# Fitting a minibinder to a bacterial CRM domain

How can a small protein grip a surface that offers little grease? This site, on a bacterial CRM domain-containing protein, spans a helix, strands and a loop rich in histidine, lysine and arginine. Water already suits such side chains, so a binder must repay the cost of displacing it.

Target sequence: MPELNSKQISHLRALGHNLNPVVMIGNNGLTDTVLKEIEVSLKAHELIKIKVFGDDRAARVSMLQEICEKTHATAIHHIGKQLVIYRQGENPKISFA

Starting binder, 87 residues: DIRPHSYEVESKEGIELFLIFEEINGEYYVAYVVYDEDGEVIEKARAKVSKEVYKKLDENKEKVAKEILEAHKNGKAEEVFKKYVNQ

Backbone model:
């Protein structure tokens, strides 16, 4: 997957603000079931928002890194308890100018 | 610039407002989101707008964002936002 430049990341961040979370991560953390849900959501939407319950920001930073490593997604934005990730599909739905 | 982007304004208290411009399938949207110091969403609103309103707000985004953030402090952010998007 080609690396995103700063303009592309800015574009995705703008789109990300209006997303509703499609994956919720609770006390059981990043389970195999959650990873499968993230994978399905990335295939369907390419740009997704994940909400992580809990107050531990360092854990959320580590979780975002693990998610992106395992799903081959790019981290777009981390605002509080919201994580936004992107993975371009074979038939891209988000165009960049 | 009509392409999706955002403009951020931060208060001295660490509250952040993003004024967000979106073009999706030929439709134009303007929104704002206010985050607290911990990054939790305090309030937000979104409206579909004409291309003309979209460009006018984008050309004035610093003023618009600052006015909405100030209005948030008085509980009037959405009221001010609606005046801008309904012009």
């Amino acid at each position: 997957m080609p690396e995103l430049n700063s303009k592309q990341i800015s574009h995705l961040r703008a789109l990300g603000h209006n997303l509703n979370p499609v994956v919720m991560i609770g006390n059981n953390g990043l389970t195999d079931t959650v990873l499968k849900e993230i994978e399905v959501s990335l295939k369907a939407h390419e740009l997704i928002k994940i909400k992580v319950f809990g107050d531990d920001r360092a854990a959320r930073v580590s979780m975002l890194q693990e998610i992106c490593e395992k799903t081959h997604a790019t981290a777009i934005h981390h605002i509080g308890k919201q994580l936004v990730i992107y993975r371009q599909g074979e038939n891209p739905k988000i165009s960049f100018a | 610039d009509i392409r999706p982007h955002s403009y951020e304004v931060e208060s001295k208290e660490g509250i952040e407002l993003f004024l967000i411009f979106e073009e999706i399938n030929g439709e134009y949207y303007v929104a704002y989101v206010v985050y607290d110091e911990d990054g939790e969403v305090i309030e937000k609103a979104r409206a579909k707008v004409s291309k003309e309103v979209y460009k006018k707000l984008d050309e004035n985004k610093e003023k618009v964002a600052k006015e909405i953030l100030e209005a948030h402090k008085n509980g009037k952010a959405e009221e001010v936002f609606k005046k801008y998007v309904n012009q």

All structures and outcomes here were computed, and none was measured in an experiment. Each trial mutated the incumbent, the best binder so far, and was compared with it.

## Trial 1

E16→P replaced a glutamate in the binder's second strand; the starting design had no dependable pose from which to read contacts. The variant came out ahead in the prediction and became the incumbent. P16 made no consistent contact with the target, so any benefit was probably indirect, perhaps through restricting the backbone.

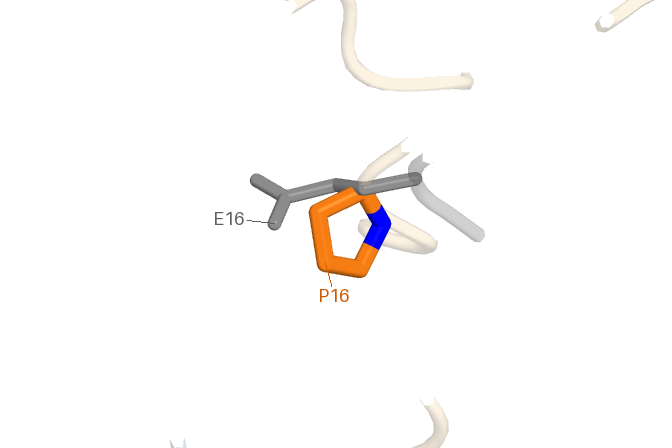
Binder mutation E16→P, with the old side chain gray and the new one orange; target residues, blue in these close-ups, are too distant to appear. In every panel, a dashed line is a polar contact in that particular model; the discussion ignores those that don't recur across predictions.

## Trial 2

I20→Q put an amide in place of a second-strand isoleucine that rested against target A14 and H17. The prediction left it far behind, with no reliable docking. A polar group probably suited this patch poorly.

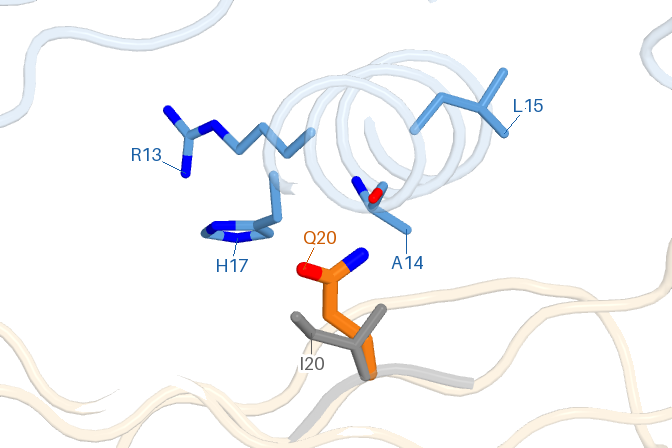
I20→Q overlaid on the incumbent's pose, near target R13, A14, L15 and H17.

## Trial 3

F21→R and Y35→F came together. Binder F21 only grazed target A14, while Y35, in the third strand, hydrogen-bonded to target H17 and lay against H17 and I79. The pair fell far behind in the prediction, and its placement became uncertain. Either the added charge or the missing hydroxyl could have been responsible.

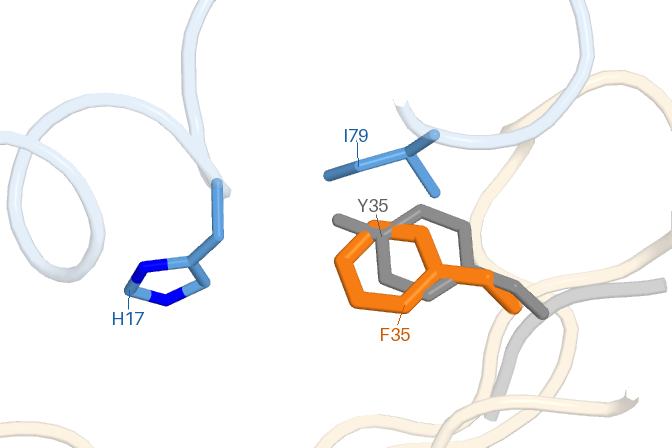
Y35→F beside target H17 and I79.

## Trial 4

S6→Q and V33→N changed the first and third strands, where binder S6 touched target A14 and V33 touched target H17. Together they came out ahead in the prediction, and both were kept. Q6 made a backbone hydrogen bond with target S10, leaned on R13 and hydrogen-bonded to H17, whereas N33 merely brushed H17. Glutamine's reach plausibly helped, although neither mutation was tried alone.

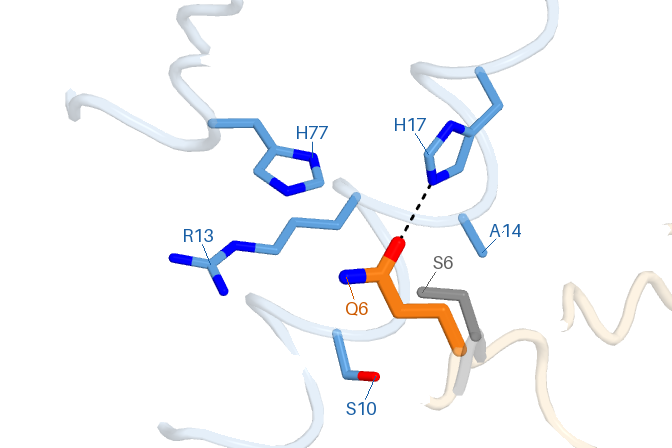
S6→Q among target S10, R13, A14, H17 and H77.

## Trial 5

P4→H and F18→T replaced two rings: binder P4, in the first strand against target H11, and binder F18, in the second against target H17, H77 and I79. This variant finished far behind in the prediction. No trustworthy pose remained, and the loss could not be assigned to either mutation.

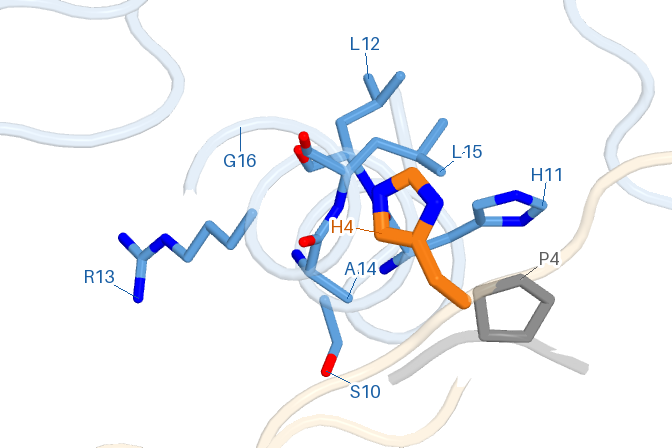
P4→H overlaid on the incumbent's pose, along target residues S10 to G16.

## Trial 6

N33→I placed a branched hydrocarbon where the binder's asparagine skimmed target H17. It came out behind in the prediction, even though I33 nestled against H17. The contacts did not explain this, but added packing was evidently no guarantee of improvement.

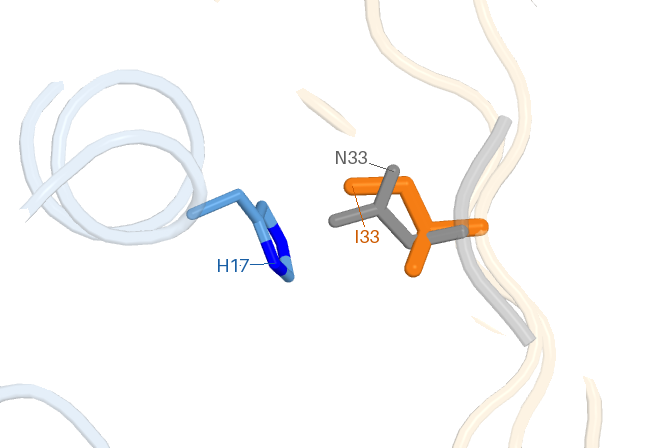
N33→I next to target H17.

## Trial 7

E37→R and D38→G removed two acids from a binder loop. E37 scarcely reached target G80, while D38 met target K81 through packing, a salt bridge and a hydrogen bond between backbones. The prediction put the pair far behind, without a credible pose. Losing negative charge beside a lysine was a plausible cause, though glycine could also have loosened the loop.

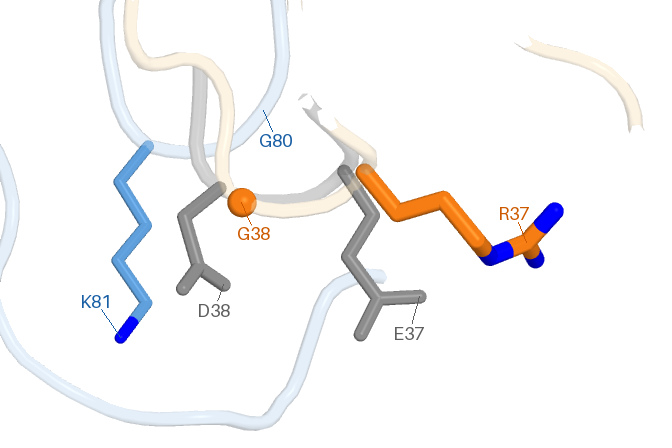
E37→R and D38→G overlaid on the incumbent's pose, near target G80 and K81.

## Trial 8

Y35→N shortened the binder side chain that hydrogen-bonded to target H17 and covered both H17 and I79. The variant landed behind in the prediction. N35 still touched I79 but lost H17, probably because its amide could not reach as far as tyrosine's hydroxyl.

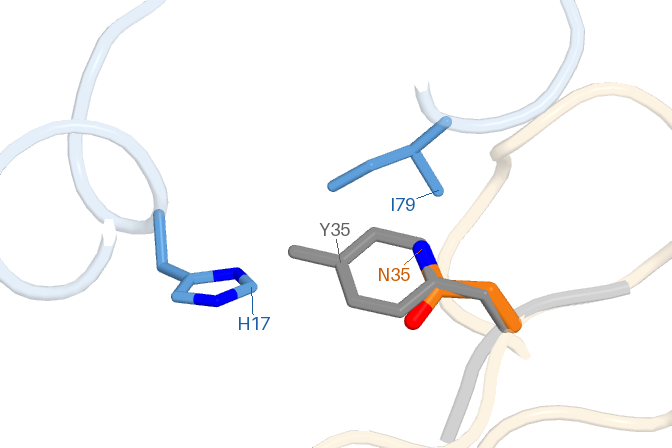
Y35→N with target H17 and I79.

## Trial 9

P4→A removed the binder's proline ring from against target H11. The result was about level in the prediction, so the incumbent stayed. A4 made a backbone hydrogen bond with H11 instead. Alanine has the backbone NH that proline lacks, and one interaction may simply have replaced the other.

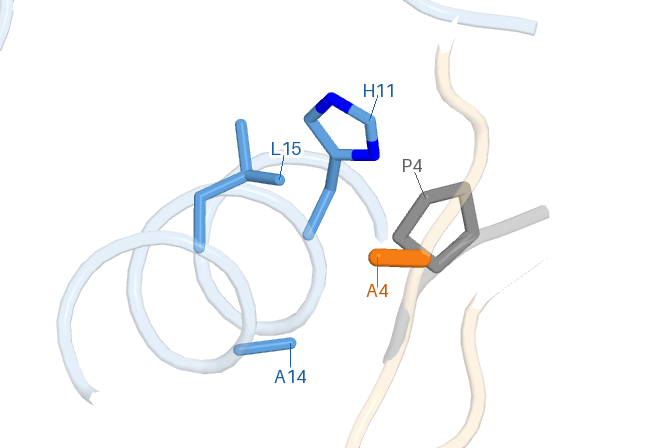
P4→A near target H11, A14 and L15.

## Trial 10

D38→E added one methylene to the loop acid paired with target K81. It came out far behind in the prediction. E38 kept the salt bridge, packing and backbone hydrogen bond, but its carboxylate also lay near target D55. Repulsion between the two acids was the likely cost of the extra length.

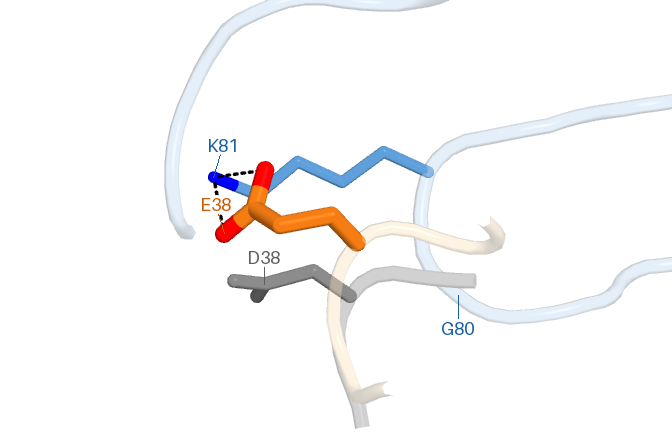
D38→E beside target G80 and K81.

## Trial 11

D38→L exchanged the same partner of target K81 for an uncharged residue of similar branching. Leucine trailed far behind in the prediction and gave no convincing pose. Alongside the glutamate result, this suggested that the position needed both negative charge and short reach.

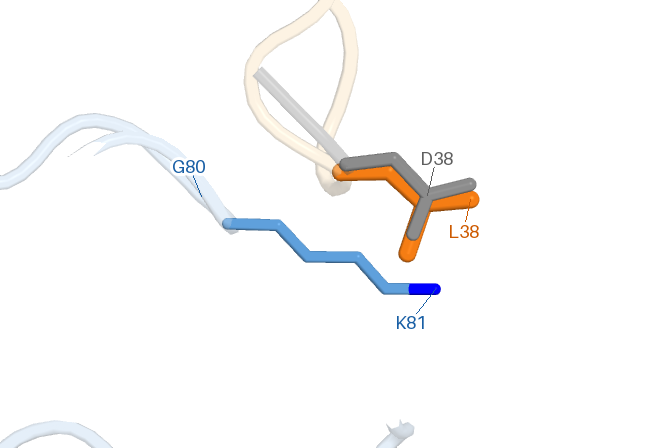
D38→L overlaid on the incumbent's pose, near target G80 and K81.

## Trial 12

F18→Y added a hydroxyl to the binder ring lying on target H17, H77 and I79, while Y35→M replaced the ring hydrogen-bonded to H17. The combination ended far behind in the prediction, with its docking unresolved. Methionine could not have reproduced tyrosine's hydrogen bond, but Y18 may also have contributed.

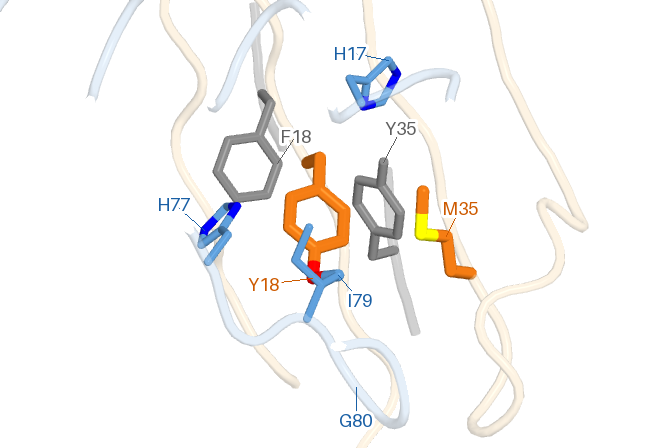
F18→Y and Y35→M near target H17, H77, I79 and G80.

## Trial 13

P4→A and Q6→A trimmed the binder's first strand, where P4 touched target H11 and Q6 engaged target S10, R13 and H17. The prediction placed this variant far behind, and no firm pose emerged. Because P4→A alone had made little difference, suspicion fell mainly on the loss of glutamine.

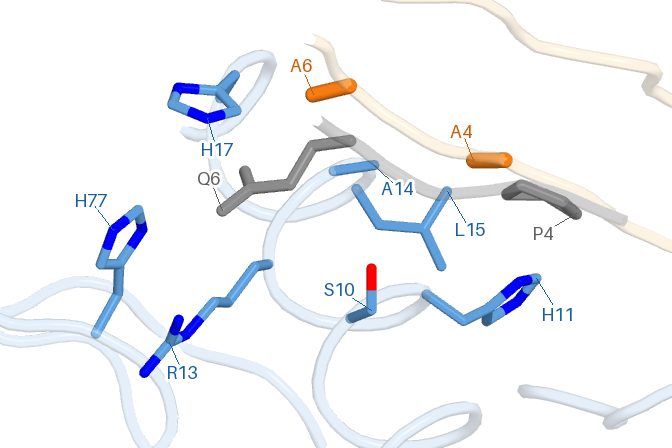
P4→A and Q6→A near target S10, H11, R13, A14 and H17.

## Trial 14

P4→N and E37→S altered the binder's contact with target H11 and its glancing touch on target G80. They came out far behind in the prediction. Yet N4 sat against H11 and made a backbone hydrogen bond with it, and S37 grazed G80 and K81. These contacts offered no clear explanation.

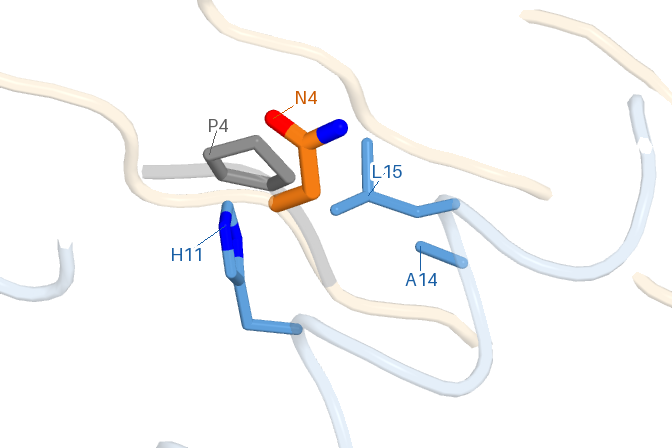
P4→N near target H11, A14 and L15.

## Trial 15

F18→P replaced the binder's aromatic ring on target H17, H77 and I79 with a compact one that constrains the backbone. It came out far ahead in the prediction and became the incumbent. P18 touched only H17. Elsewhere, binder Q6 gained packing on target S10 and A14, and binder E8 formed a salt bridge with target R13, while binder E22 lost its hydrogen bond to target N18.

The first strand may have settled better against the target helix. Threonine had shown no such benefit, albeit with a second mutation, so proline's geometry may have mattered as well as its size.

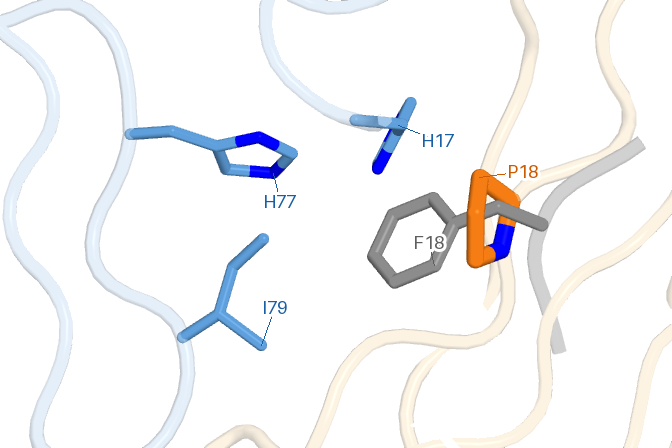
F18→P near target H17, H77 and I79.

## Trial 16

Q6→R put a positive charge in place of the binder glutamine that contacted target S10, R13, A14 and H17. In the prediction it dropped far behind and lacked a dependable pose. Arginine probably repelled R13 and could not copy the amide's fit to H17.

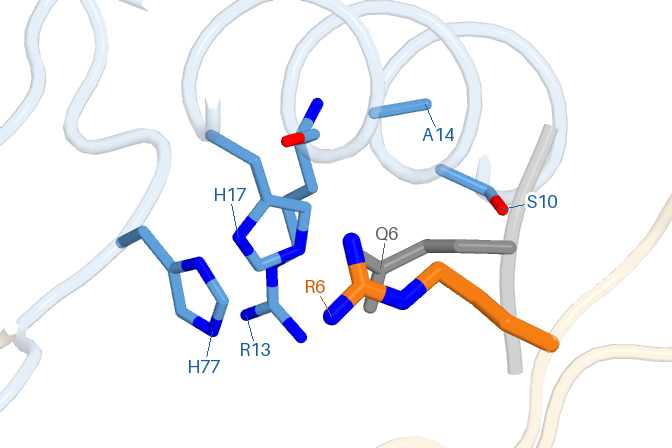
Q6→R among target S10, R13, A14, H17 and H77.

## Trial 17

Y35→F, this time alone, removed just the binder hydroxyl that hydrogen-bonded to target H17. The variant came out far behind in the prediction. F35 still lay against H17 and I79, which pointed to the missing hydrogen bond as the cause.

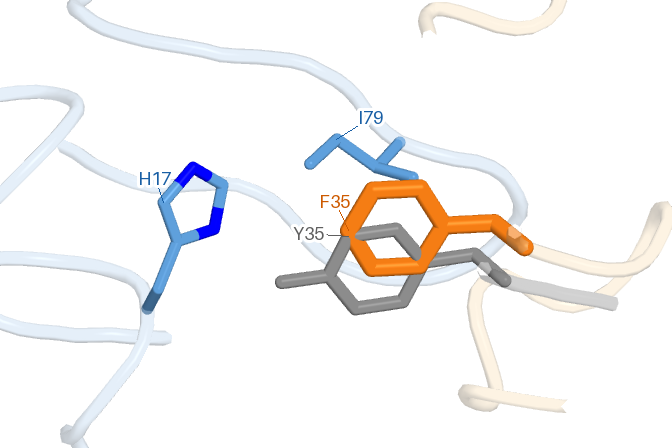
Y35→F with target H17 and I79.

## Trial 18

Y35→Q offered a flexible amide in place of the binder tyrosine on target H17 and I79. It finished far behind in the prediction, with no settled placement. As with asparagine, polarity alone seemed unable to replace a hydroxyl held on a rigid ring.

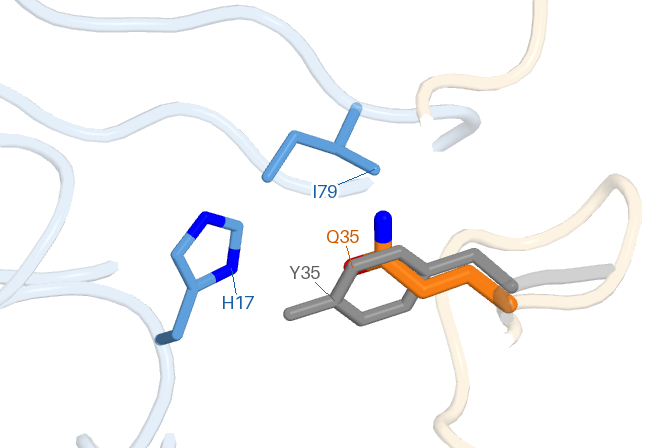
Y35→Q near target H17 and I79.

## What this target wants

The best design came from trial 15 and carried S6→Q, E16→P, F18→P and V33→N. It came out far ahead of the start in the prediction, with a confidently modelled interface.

Final binder: DIRPHQYEVESKEGIPLPLIFEEINGEYYVAYNVYDEDGEVIEKARAKVSKEVYKKLDENKEKVAKEILEAHKNGKAEEVFKKYVNQ

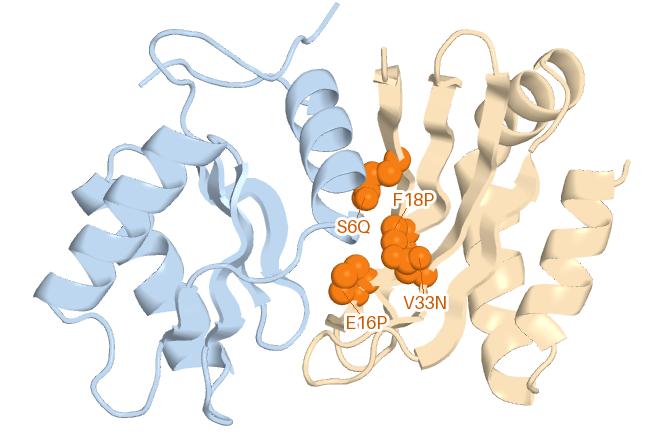
The final complex, with the target pale blue, the binder pale orange and side chains that differ from the start shown as orange spheres.

The predictions favor surrounding target H17 with both hydrogen bonds and nonpolar packing. Binder Q6 and Y35 supplied the hydrogen bonds, while P18, I20 and the Y35 ring supplied the packing. Binder P16 and Y35 covered target I79. Binder P4 rested on target H11, A14 and L15, although alanine had done about as well in an earlier incumbent.

Around this center, the predictions favor well-placed acids, especially a short aspartate at binder position 38 facing target K81. Binder E8 paired with target R13 and hydrogen-bonded to H77, E40 paired with target K51, and both G39 and E40 hydrogen-bonded to target Q82; those three binder positions were never varied.

On the binder, the predictions argue against arginine at position 6, a polar amide at 20, isoleucine at 33, replacing the tyrosine at 35, and a longer or uncharged residue at 38. At position 18 they favor proline over phenylalanine, even though the larger ring touched more of the target.